# Point mutations in a minibinder against a YpoC family protein

The target is a YpoC family protein from Bacillaceae.

Target sequence: MMQYIAIPDLFFRRPFFGNGERKVRYDETTAFTEIMRHAYFVYDIAAVQLVELYKPWENPEEAISAVLSLWKEAKQEIALLLRQRKRREAEGPMIHFTAHFLSVLHWMNGVGISSLQDMDQNMWHLPVKPINVGERILFILDGPSHYHSFIQLSELYEEAEKQFLKQMVVKKTRLKRKKTSPL

Starting binder sequence: PPSPAEREARALLREIARLGGMDPEAYVAIFPLDEASEEDREDYAEDARRYLDLTRRYGLRPSSLAA

A model of the two together, with the target as the first chain:
Amino acid sequence: MMQYIAIPDLFFRRPFFGNGERKVRYDETTAFTEIMRHAYFVYDIAAVQLVELYKPWENPEEAISAVLSLWKEAKQEIALLLRQRKRREAEGPMIHFTAHFLSVLHWMNGVGISSLQDMDQNMWHLPVKPINVGERILFILDGPSHYHSFIQLSELYEEAEKQFLKQMVVKKTRLKRKKTSPL
Amino acid sequence: PPSPAEREARALLREIARLGGMDPEAYVAIFPLDEASEEDREDYAEDARRYLDLTRRYGLRPSSLAA
Repeated sequence: MMQYIAIPDLFFRRPFFGNGERKVRYDETTAFTEIMRHAYFVYDIAAVQLVELYKPWENPEEAISAVLSLWKEAKQEIALLLRQRKRREAEGPMIHFTAHFLSVLHWMNGVGISSLQDMDQNMWHLPVKPINVGERILFILDGPSHYHSFIQLSELYEEAEKQFLKQMVVKKTRLKRKKTSPL
Repeated sequence: PPSPAEREARALLREIARLGGMDPEAYVAIFPLDEASEEDREDYAEDARRYLDLTRRYGLRPSSLAA
């Protein structure tokens, strides 16, 4: 069954929802990866609106890995579009995956996005993040279809992936110590 | 003869490459400035100018995605 969640005022930040969307759609039977392929901020918005839905940040390993896989596919497509001088066609995917990057960054820190207002200040308080992430995101959002915005987004994803993989190694090491090490 | 926008774009892209330790002429060649419209040349110059400002202001180092 198709359901709708009102987009909170706190999520209206250019260039997101630039087609005048007032609601996000989801279908409870649609897989996470397929929802993320076509929409952004769905799970973050659901939590803000107190709609009971899957919370990626509570067990982020599978959710973040899925988004990173989607990014790797999109990265190749965006690179091709930019090489072909099709910057306008790259804008949609760039906006989409910048939104996903923001979600992934928050989920890595065990939280959902609560607001896109004061984004630089909000990301400053996240313990695990790329250096200067706020300023780098604002740079991308000021010109999403530019070549160097794509370079910057690509670098941010690489940095976040490295930090995410480090988190997973540390977690596995702690889990291994509990299973194999006596007190 | 190159337009002012093309000259500016080339100069900025060379500087970005130098900051990142990349070959300036190989980096500039990524951008089709010879074939671009003047509007596109202006866009390339603006993009490069913004990126150079970002990297200098925050001490970032440009890198190559291909390497």

All structures here, and all judgments of whether a mutation strengthens, weakens or preserves binding, are computed rather than measured.

## 1. Leu54Phe

The Leu54Phe variant outperforms the starting design in predicted binding. In the binder's third helix, Leu54 rests against target Phe139 and Gln152. Phenylalanine keeps the Phe139 contact and exchanges Gln152 for target Glu135 and Arg136, while binder Asp47 gains a hydrogen bond to the backbone of target Tyr147. The broader ring probably suits a surface formed by an aromatic residue and the carbon stems of charged side chains. This variant becomes the working design.

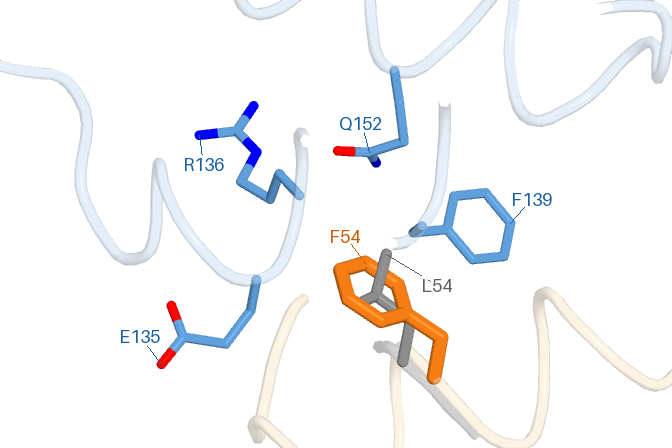
Leu54Phe, with the old side chain in gray, the new one in orange, and target Glu135, Arg136, Phe139 and Gln152 in blue. Dashes in these pictures mark polar contacts in a single prediction; the text follows the consensus of the predictions, so the two can differ.

## 2. Asp43Phe

On this prediction, Asp43Phe makes binding stronger. Asp43, also in the binder's third helix, forms a salt bridge with target Arg87. Phenylalanine gives up that charge pair but still lies against Arg87 and also reaches target His146. Binder Asp40 takes over the salt bridge, and binder Glu46 and Arg50 both engage His146, although binder Leu65 parts from target Ile151. The gain may come from covering more surface while Arg87 retains an acidic partner. The mutation joins the working design.

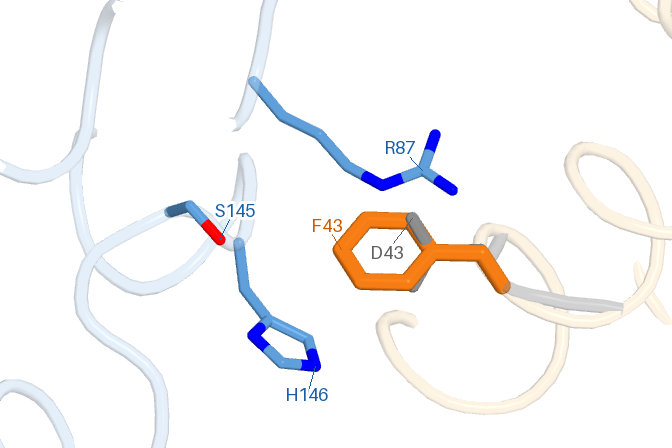
Asp43Phe beside target Arg87, Ser145 and His146.

## 3. Phe43Tyr

Introducing Phe43Tyr into the working design sharply lowers its predicted affinity. Tyrosine preserves the contacts with target Arg87 and His146 and adds hydrogen bonds to the target backbone at Ser145 and Tyr147. However, the hydrogen bonds from binder Glu46 to target His146 and from binder Asp47 to the Tyr147 backbone disappear. Accommodating the hydroxyl may disturb a polar network worth more than the new bonds. Phe43 is retained.

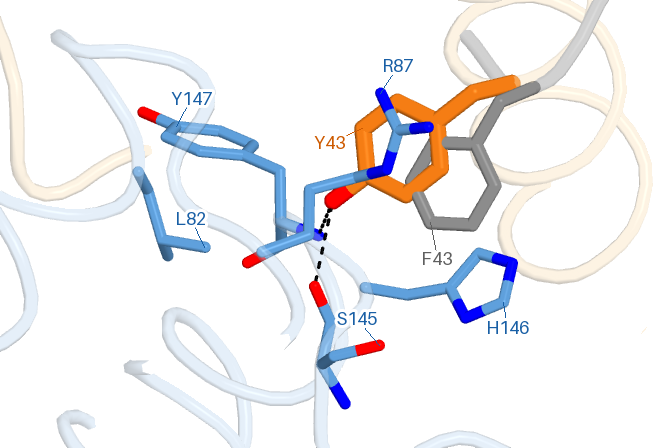
Phe43Tyr with target Leu82, Arg87, Ser145, His146 and Tyr147.

## 4. Glu46Ile

The Glu46Ile variant is modelled as a worse binder than the working design. Glu46 reaches from the binder's third helix to hydrogen-bond with target His146, whereas isoleucine has no polar group and only grazes that ring. Near the binder's C terminus, Leu65 trades target Glu155 and Glu158 for Ile151, which binder Ala66 no longer contacts. The missing hydrogen bond is the simplest likely cause, and Glu46 stays.

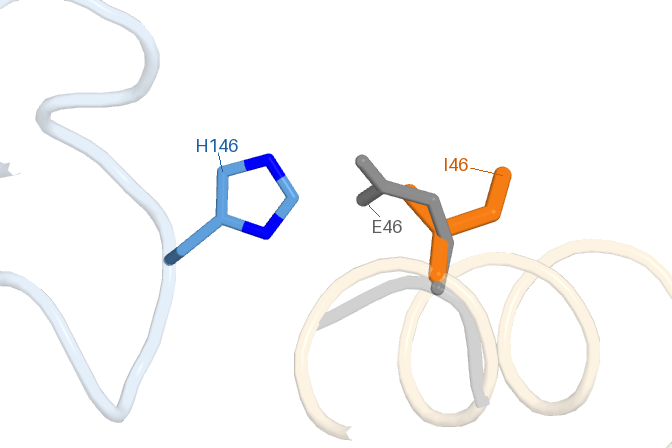
Glu46Ile next to target His146.

## 5. Glu35Gln

For the binder carrying Glu35Gln, computed association with the target is on par with the working design. This binder loop residue forms a salt bridge with target Arg85 in the starting model, but in the working design it only brushes Arg85, as does glutamine. Its charge therefore appears dispensable, and a lost contact between binder Ala66 and target Ile151 has no evident cost. The mutation is not carried forward.

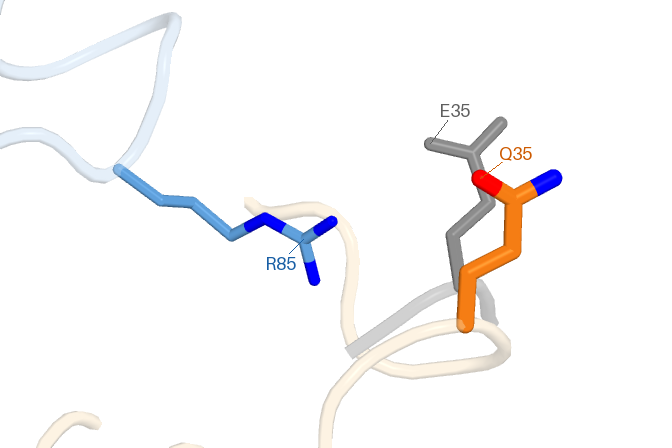
Glu35Gln near target Arg85.

## 6. Tyr44Thr

Tyr44Thr seems to diminish predicted affinity greatly. Tyr44, in the binder's third helix, makes only marginal contact with target Arg85. The threonine variant cannot be placed reliably on the target, so contacts do not explain the loss. Threonine branches close to the backbone and is often unfavorable in helices, which might unsettle this important part of the binder. The working design is unchanged.

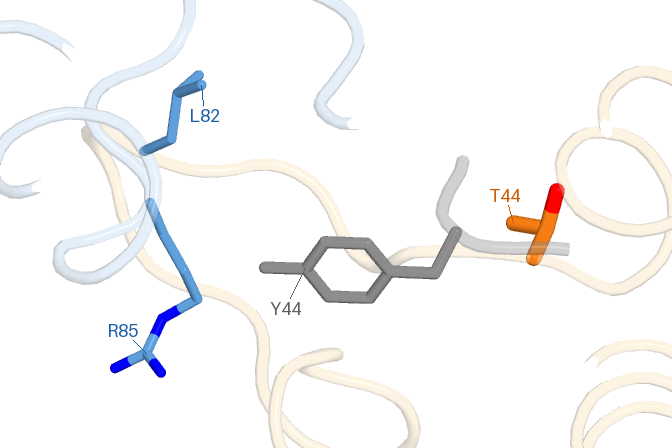
Tyr44Thr superimposed on the working design's pose, with target Leu82 and Arg85.

## 7. Ile30Val

In modelled binding, the Ile30Val variant underperforms the working design by a wide margin. Ile30 in the binder's second helix sits against target Tyr147, and valine, one carbon smaller, does too. Binder Leu60 gains contact with target Asn132, while binder Leu65 and Ala66 lose target Glu158 and Ile151, respectively. A looser fit against the tyrosine ring is plausible, although these shifts do not clearly account for so large a drop. Ile30 is kept.

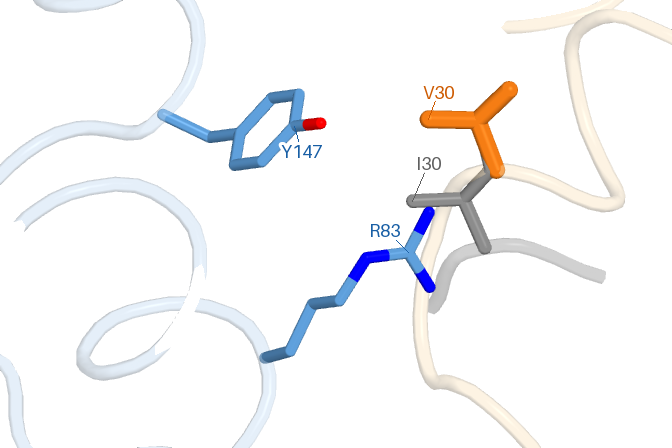
Ile30Val with target Arg83 and Tyr147.

## 8. Tyr44Asp

Tyr44Asp is predicted to make binding stronger. Where tyrosine only skims target Arg85, aspartate forms a salt bridge with it. Binder Asp40, one helical turn away, also gains a salt bridge to Arg85. Contacts from binder Pro32 to Arg85 and from binder Ala66 to target Ile151 are lost. The paired acids probably complement the positive patch at target Arg85 and Arg87 well enough to outweigh those losses. Asp44 enters the working design alongside Phe43 and Phe54.

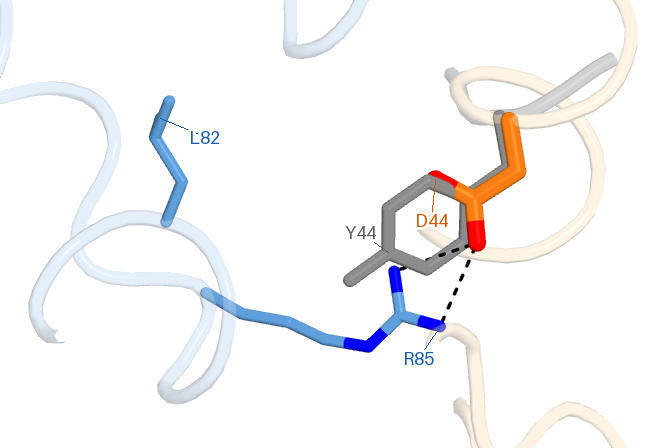
Tyr44Asp beside target Leu82 and Arg85.

## 9. Ile16Ala

Introducing Ile16Ala greatly lowers the binder's computed affinity. Ile16 extends from the binder's first helix to meet target His148, which alanine can scarcely reach. Farther away, binder Ser63 loses its hydrogen bond and packing with target Glu155, and binder Leu65 separates from target Ser154. The larger hydrophobic side chain may both enclose His148 and support the fold that positions the binder's C-terminal loop. Ile16 remains.

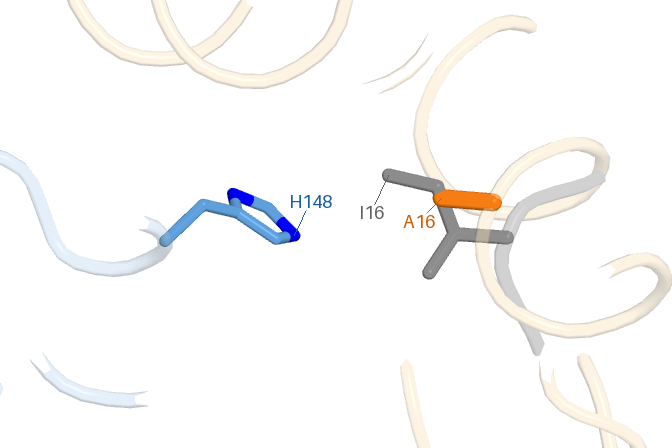
Ile16Ala near target His148.

## 10. Tyr58Leu

The Tyr58Leu variant is expected to be about as good a binder as the working design. Tyr58, late in the binder's third helix, lies against target Glu135. Leucine maintains that contact and adds target Asn132, while binder Leu60 loses touch with target Arg136. This site apparently needs neither an aromatic ring nor a hydroxyl. With no clear gain, the working design keeps Tyr58.

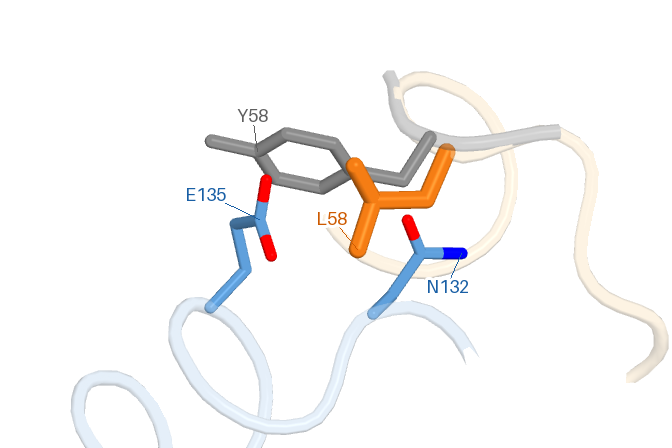
Tyr58Leu with target Asn132 and Glu135.

## 11. Asp40Tyr

For the binder carrying Asp40Tyr, predicted association is disfavored relative to the working design. Asp40, early in the binder's third helix, forms salt bridges with target Arg85 and Arg87. Tyrosine touches both but cannot pair with their charges. The salt bridge from binder Arg50 to target Asp142 also breaks, and binder Ile16 and Leu60 lose target His148 and Arg136, respectively. These distant losses suggest that the bulky ring shifts the binder's seating, which may matter more than the missing charge. The mutation is dropped.

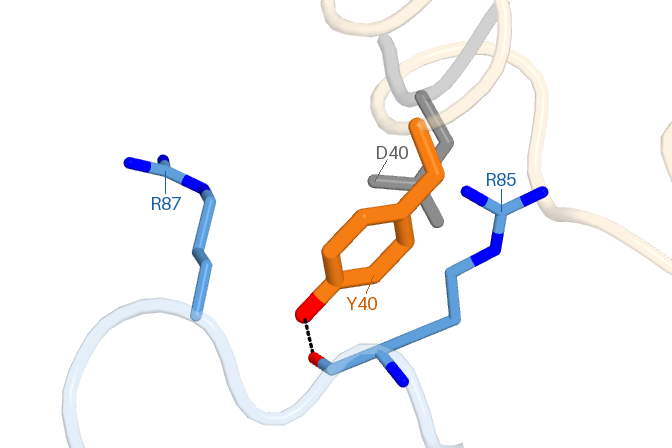
Asp40Tyr beside target Arg85 and Arg87.

## 12. Asp40Pro

Asp40Pro appears to diminish modelled affinity severely. Proline cannot reproduce the aspartate's salt bridges to target Arg85 and Arg87, and no dependable bound arrangement emerges from which to read new contacts. Because proline restricts the backbone and lacks an amide hydrogen, it may distort the early part of the binder's third helix. Asp40 stays in place.

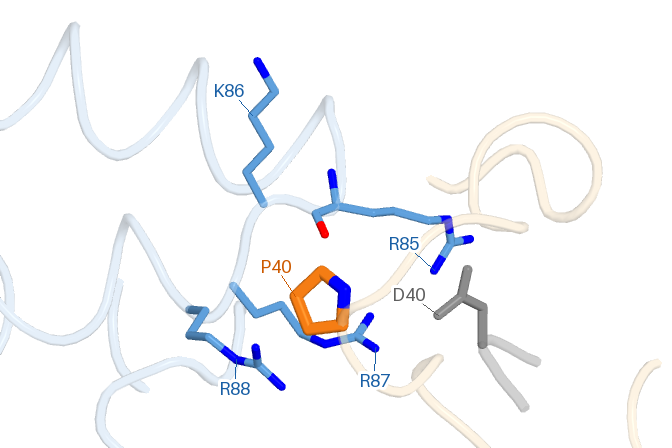
Asp40Pro superimposed on the working design's pose, with target Arg85, Lys86, Arg87 and Arg88.

## 13. Ser64Arg

The Ser64Arg variant's computed binding parallels that of the working design. Ser64, in the binder's C-terminal loop, has only a glancing contact with target Glu155, and arginine finds no consistent partner despite that nearby acid. Binder Ala66 regains target Ile151, while binder Ile16 and Ser63 lose packing against target His148 and Glu155, respectively. Position 64 probably contributes little to the interface, and the serine is retained.

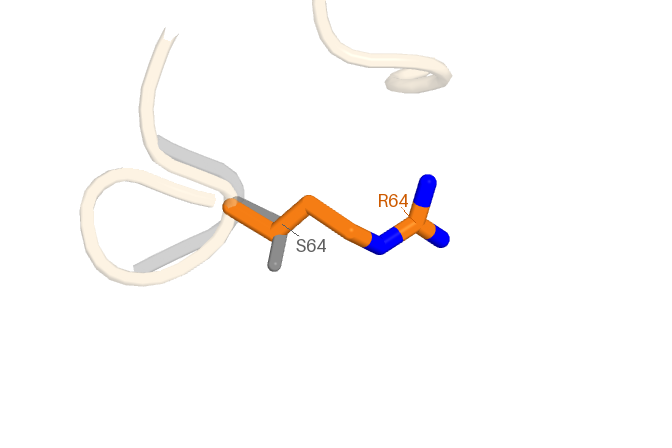
Ser64Arg, with no target residue near enough to be shown.

## 14. Arg50Tyr

On this prediction, Arg50Tyr makes binding weaker. From the middle of the binder's third helix, Arg50 forms a salt bridge with target Asp142, hydrogen-bonds to target Ser149 and the Phe139 backbone, and lies against target Phe139 and His146. Tyrosine contacts Phe139 and hydrogen-bonds to Asp142 but forfeits the rest. Binder Asp40 also loses its salt bridge to target Arg85. A lone hydroxyl seems a poor substitute for a charged group that donates hydrogen bonds in several directions. Arg50 is kept.

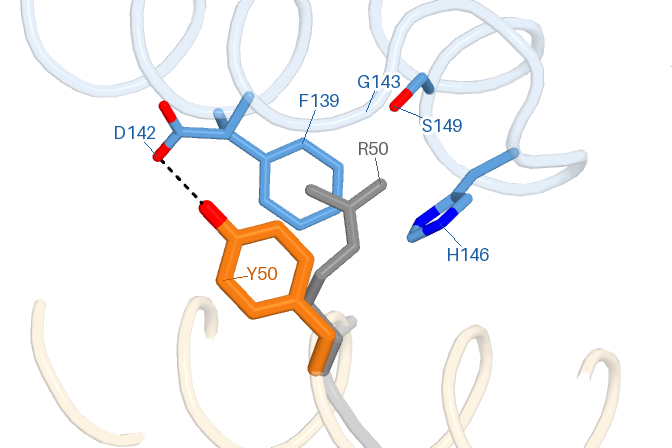
Arg50Tyr among target Phe139, Asp142, Gly143, His146 and Ser149.

## 15. Asp40His

Introducing Asp40His keeps predicted affinity about level with the working design. Histidine stays against target Arg85 but forms no salt bridge with it or with target Arg87, and the remaining interface is undisturbed. The salt bridges from binder position 40 thus appear inessential, perhaps because binder Asp44 still pairs with Arg85. This supports the inference that tyrosine and proline fare poorly here for reasons beyond charge. The mutation is not adopted.

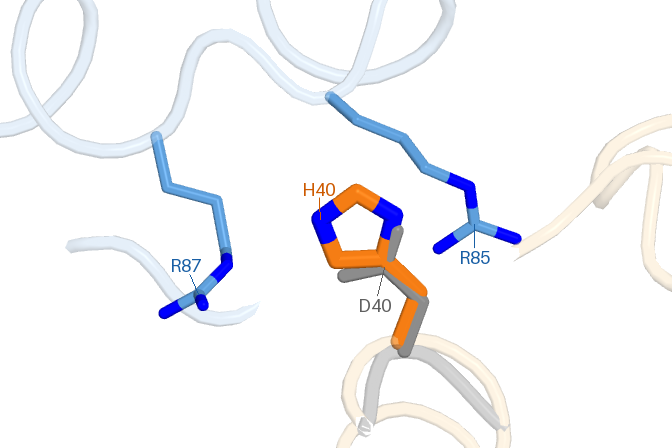
Asp40His with target Arg85 and Arg87.

## 16. Phe54Arg

The Phe54Arg variant is modelled as a far worse binder than the working design. Binder Phe54 spans target Glu135, Arg136 and Phe139, whereas arginine retains only Phe139. The backbone of binder Ser63 gains a hydrogen bond to target Glu155, but binder Ile16 leaves target His148 and binder Asp40 loses its salt bridge to target Arg85. Arginine probably covers this patch poorly and brings a positive charge close to target Arg136. Phe54 remains.

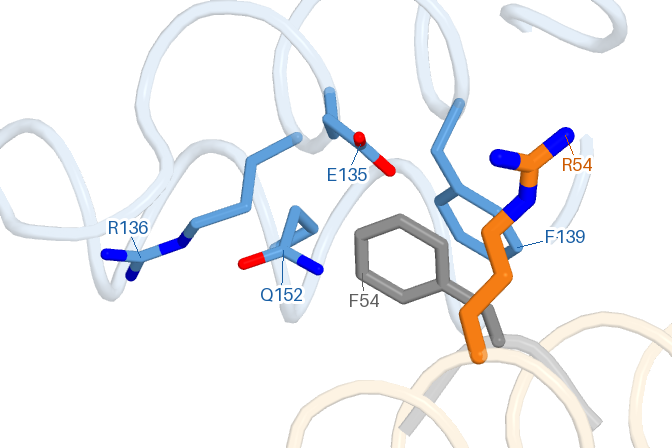
Phe54Arg with target Glu135, Arg136, Phe139 and Gln152.

## Final design and target preferences

The best design overall is design 8, which combines Leu54Phe, Asp43Phe and Tyr44Asp and is predicted to bind far better than the starting binder. Its interface is modelled with confidence.

Final binder sequence: PPSPAEREARALLREIARLGGMDPEAYVAIFPLDEASEEDREFDAEDARRYLDFTRRYGLRPSSLAA

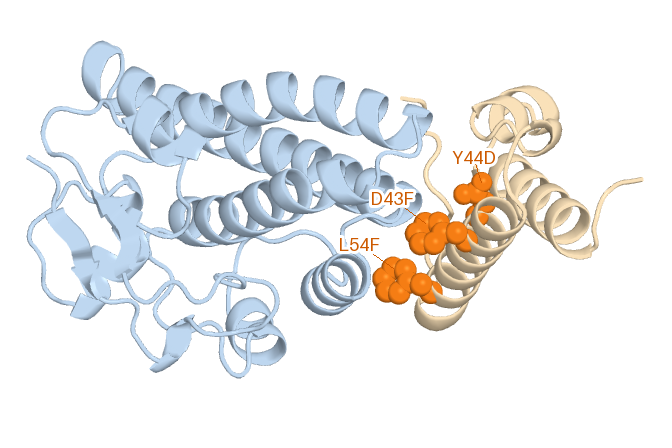
The final complex, with the target in pale blue, the binder in pale orange and the mutated side chains Phe43, Asp44 and Phe54 as orange spheres.

The predictions favor a binder whose third helix presents aromatic rings around a polar center. Phenylalanine is preferred at binder position 54, against target Glu135, Arg136 and Phe139, and at position 43, against target Arg87 and His146. Between them, the models favor binder Asp44 paired with target Arg85, binder Glu46 bonded to target His146, and binder Arg50 linking target Phe139, Asp142 and Ser149. On the other helices, they favor isoleucine at binder positions 16 and 30, against target His148 and Tyr147. Binder Tyr27, Phe31, Asp47 and Tyr51 also meet one or both of these target residues, but their importance is untested.

Binder positions 35, 40, 58 and 64 accept glutamine, histidine, leucine and arginine, respectively, with little predicted effect. The predictions argue against shortening either isoleucine, replacing Glu46 with isoleucine, or placing tyrosine at position 40, 43 or 50. They also strongly disfavor proline at position 40, threonine at 44 and arginine at 54.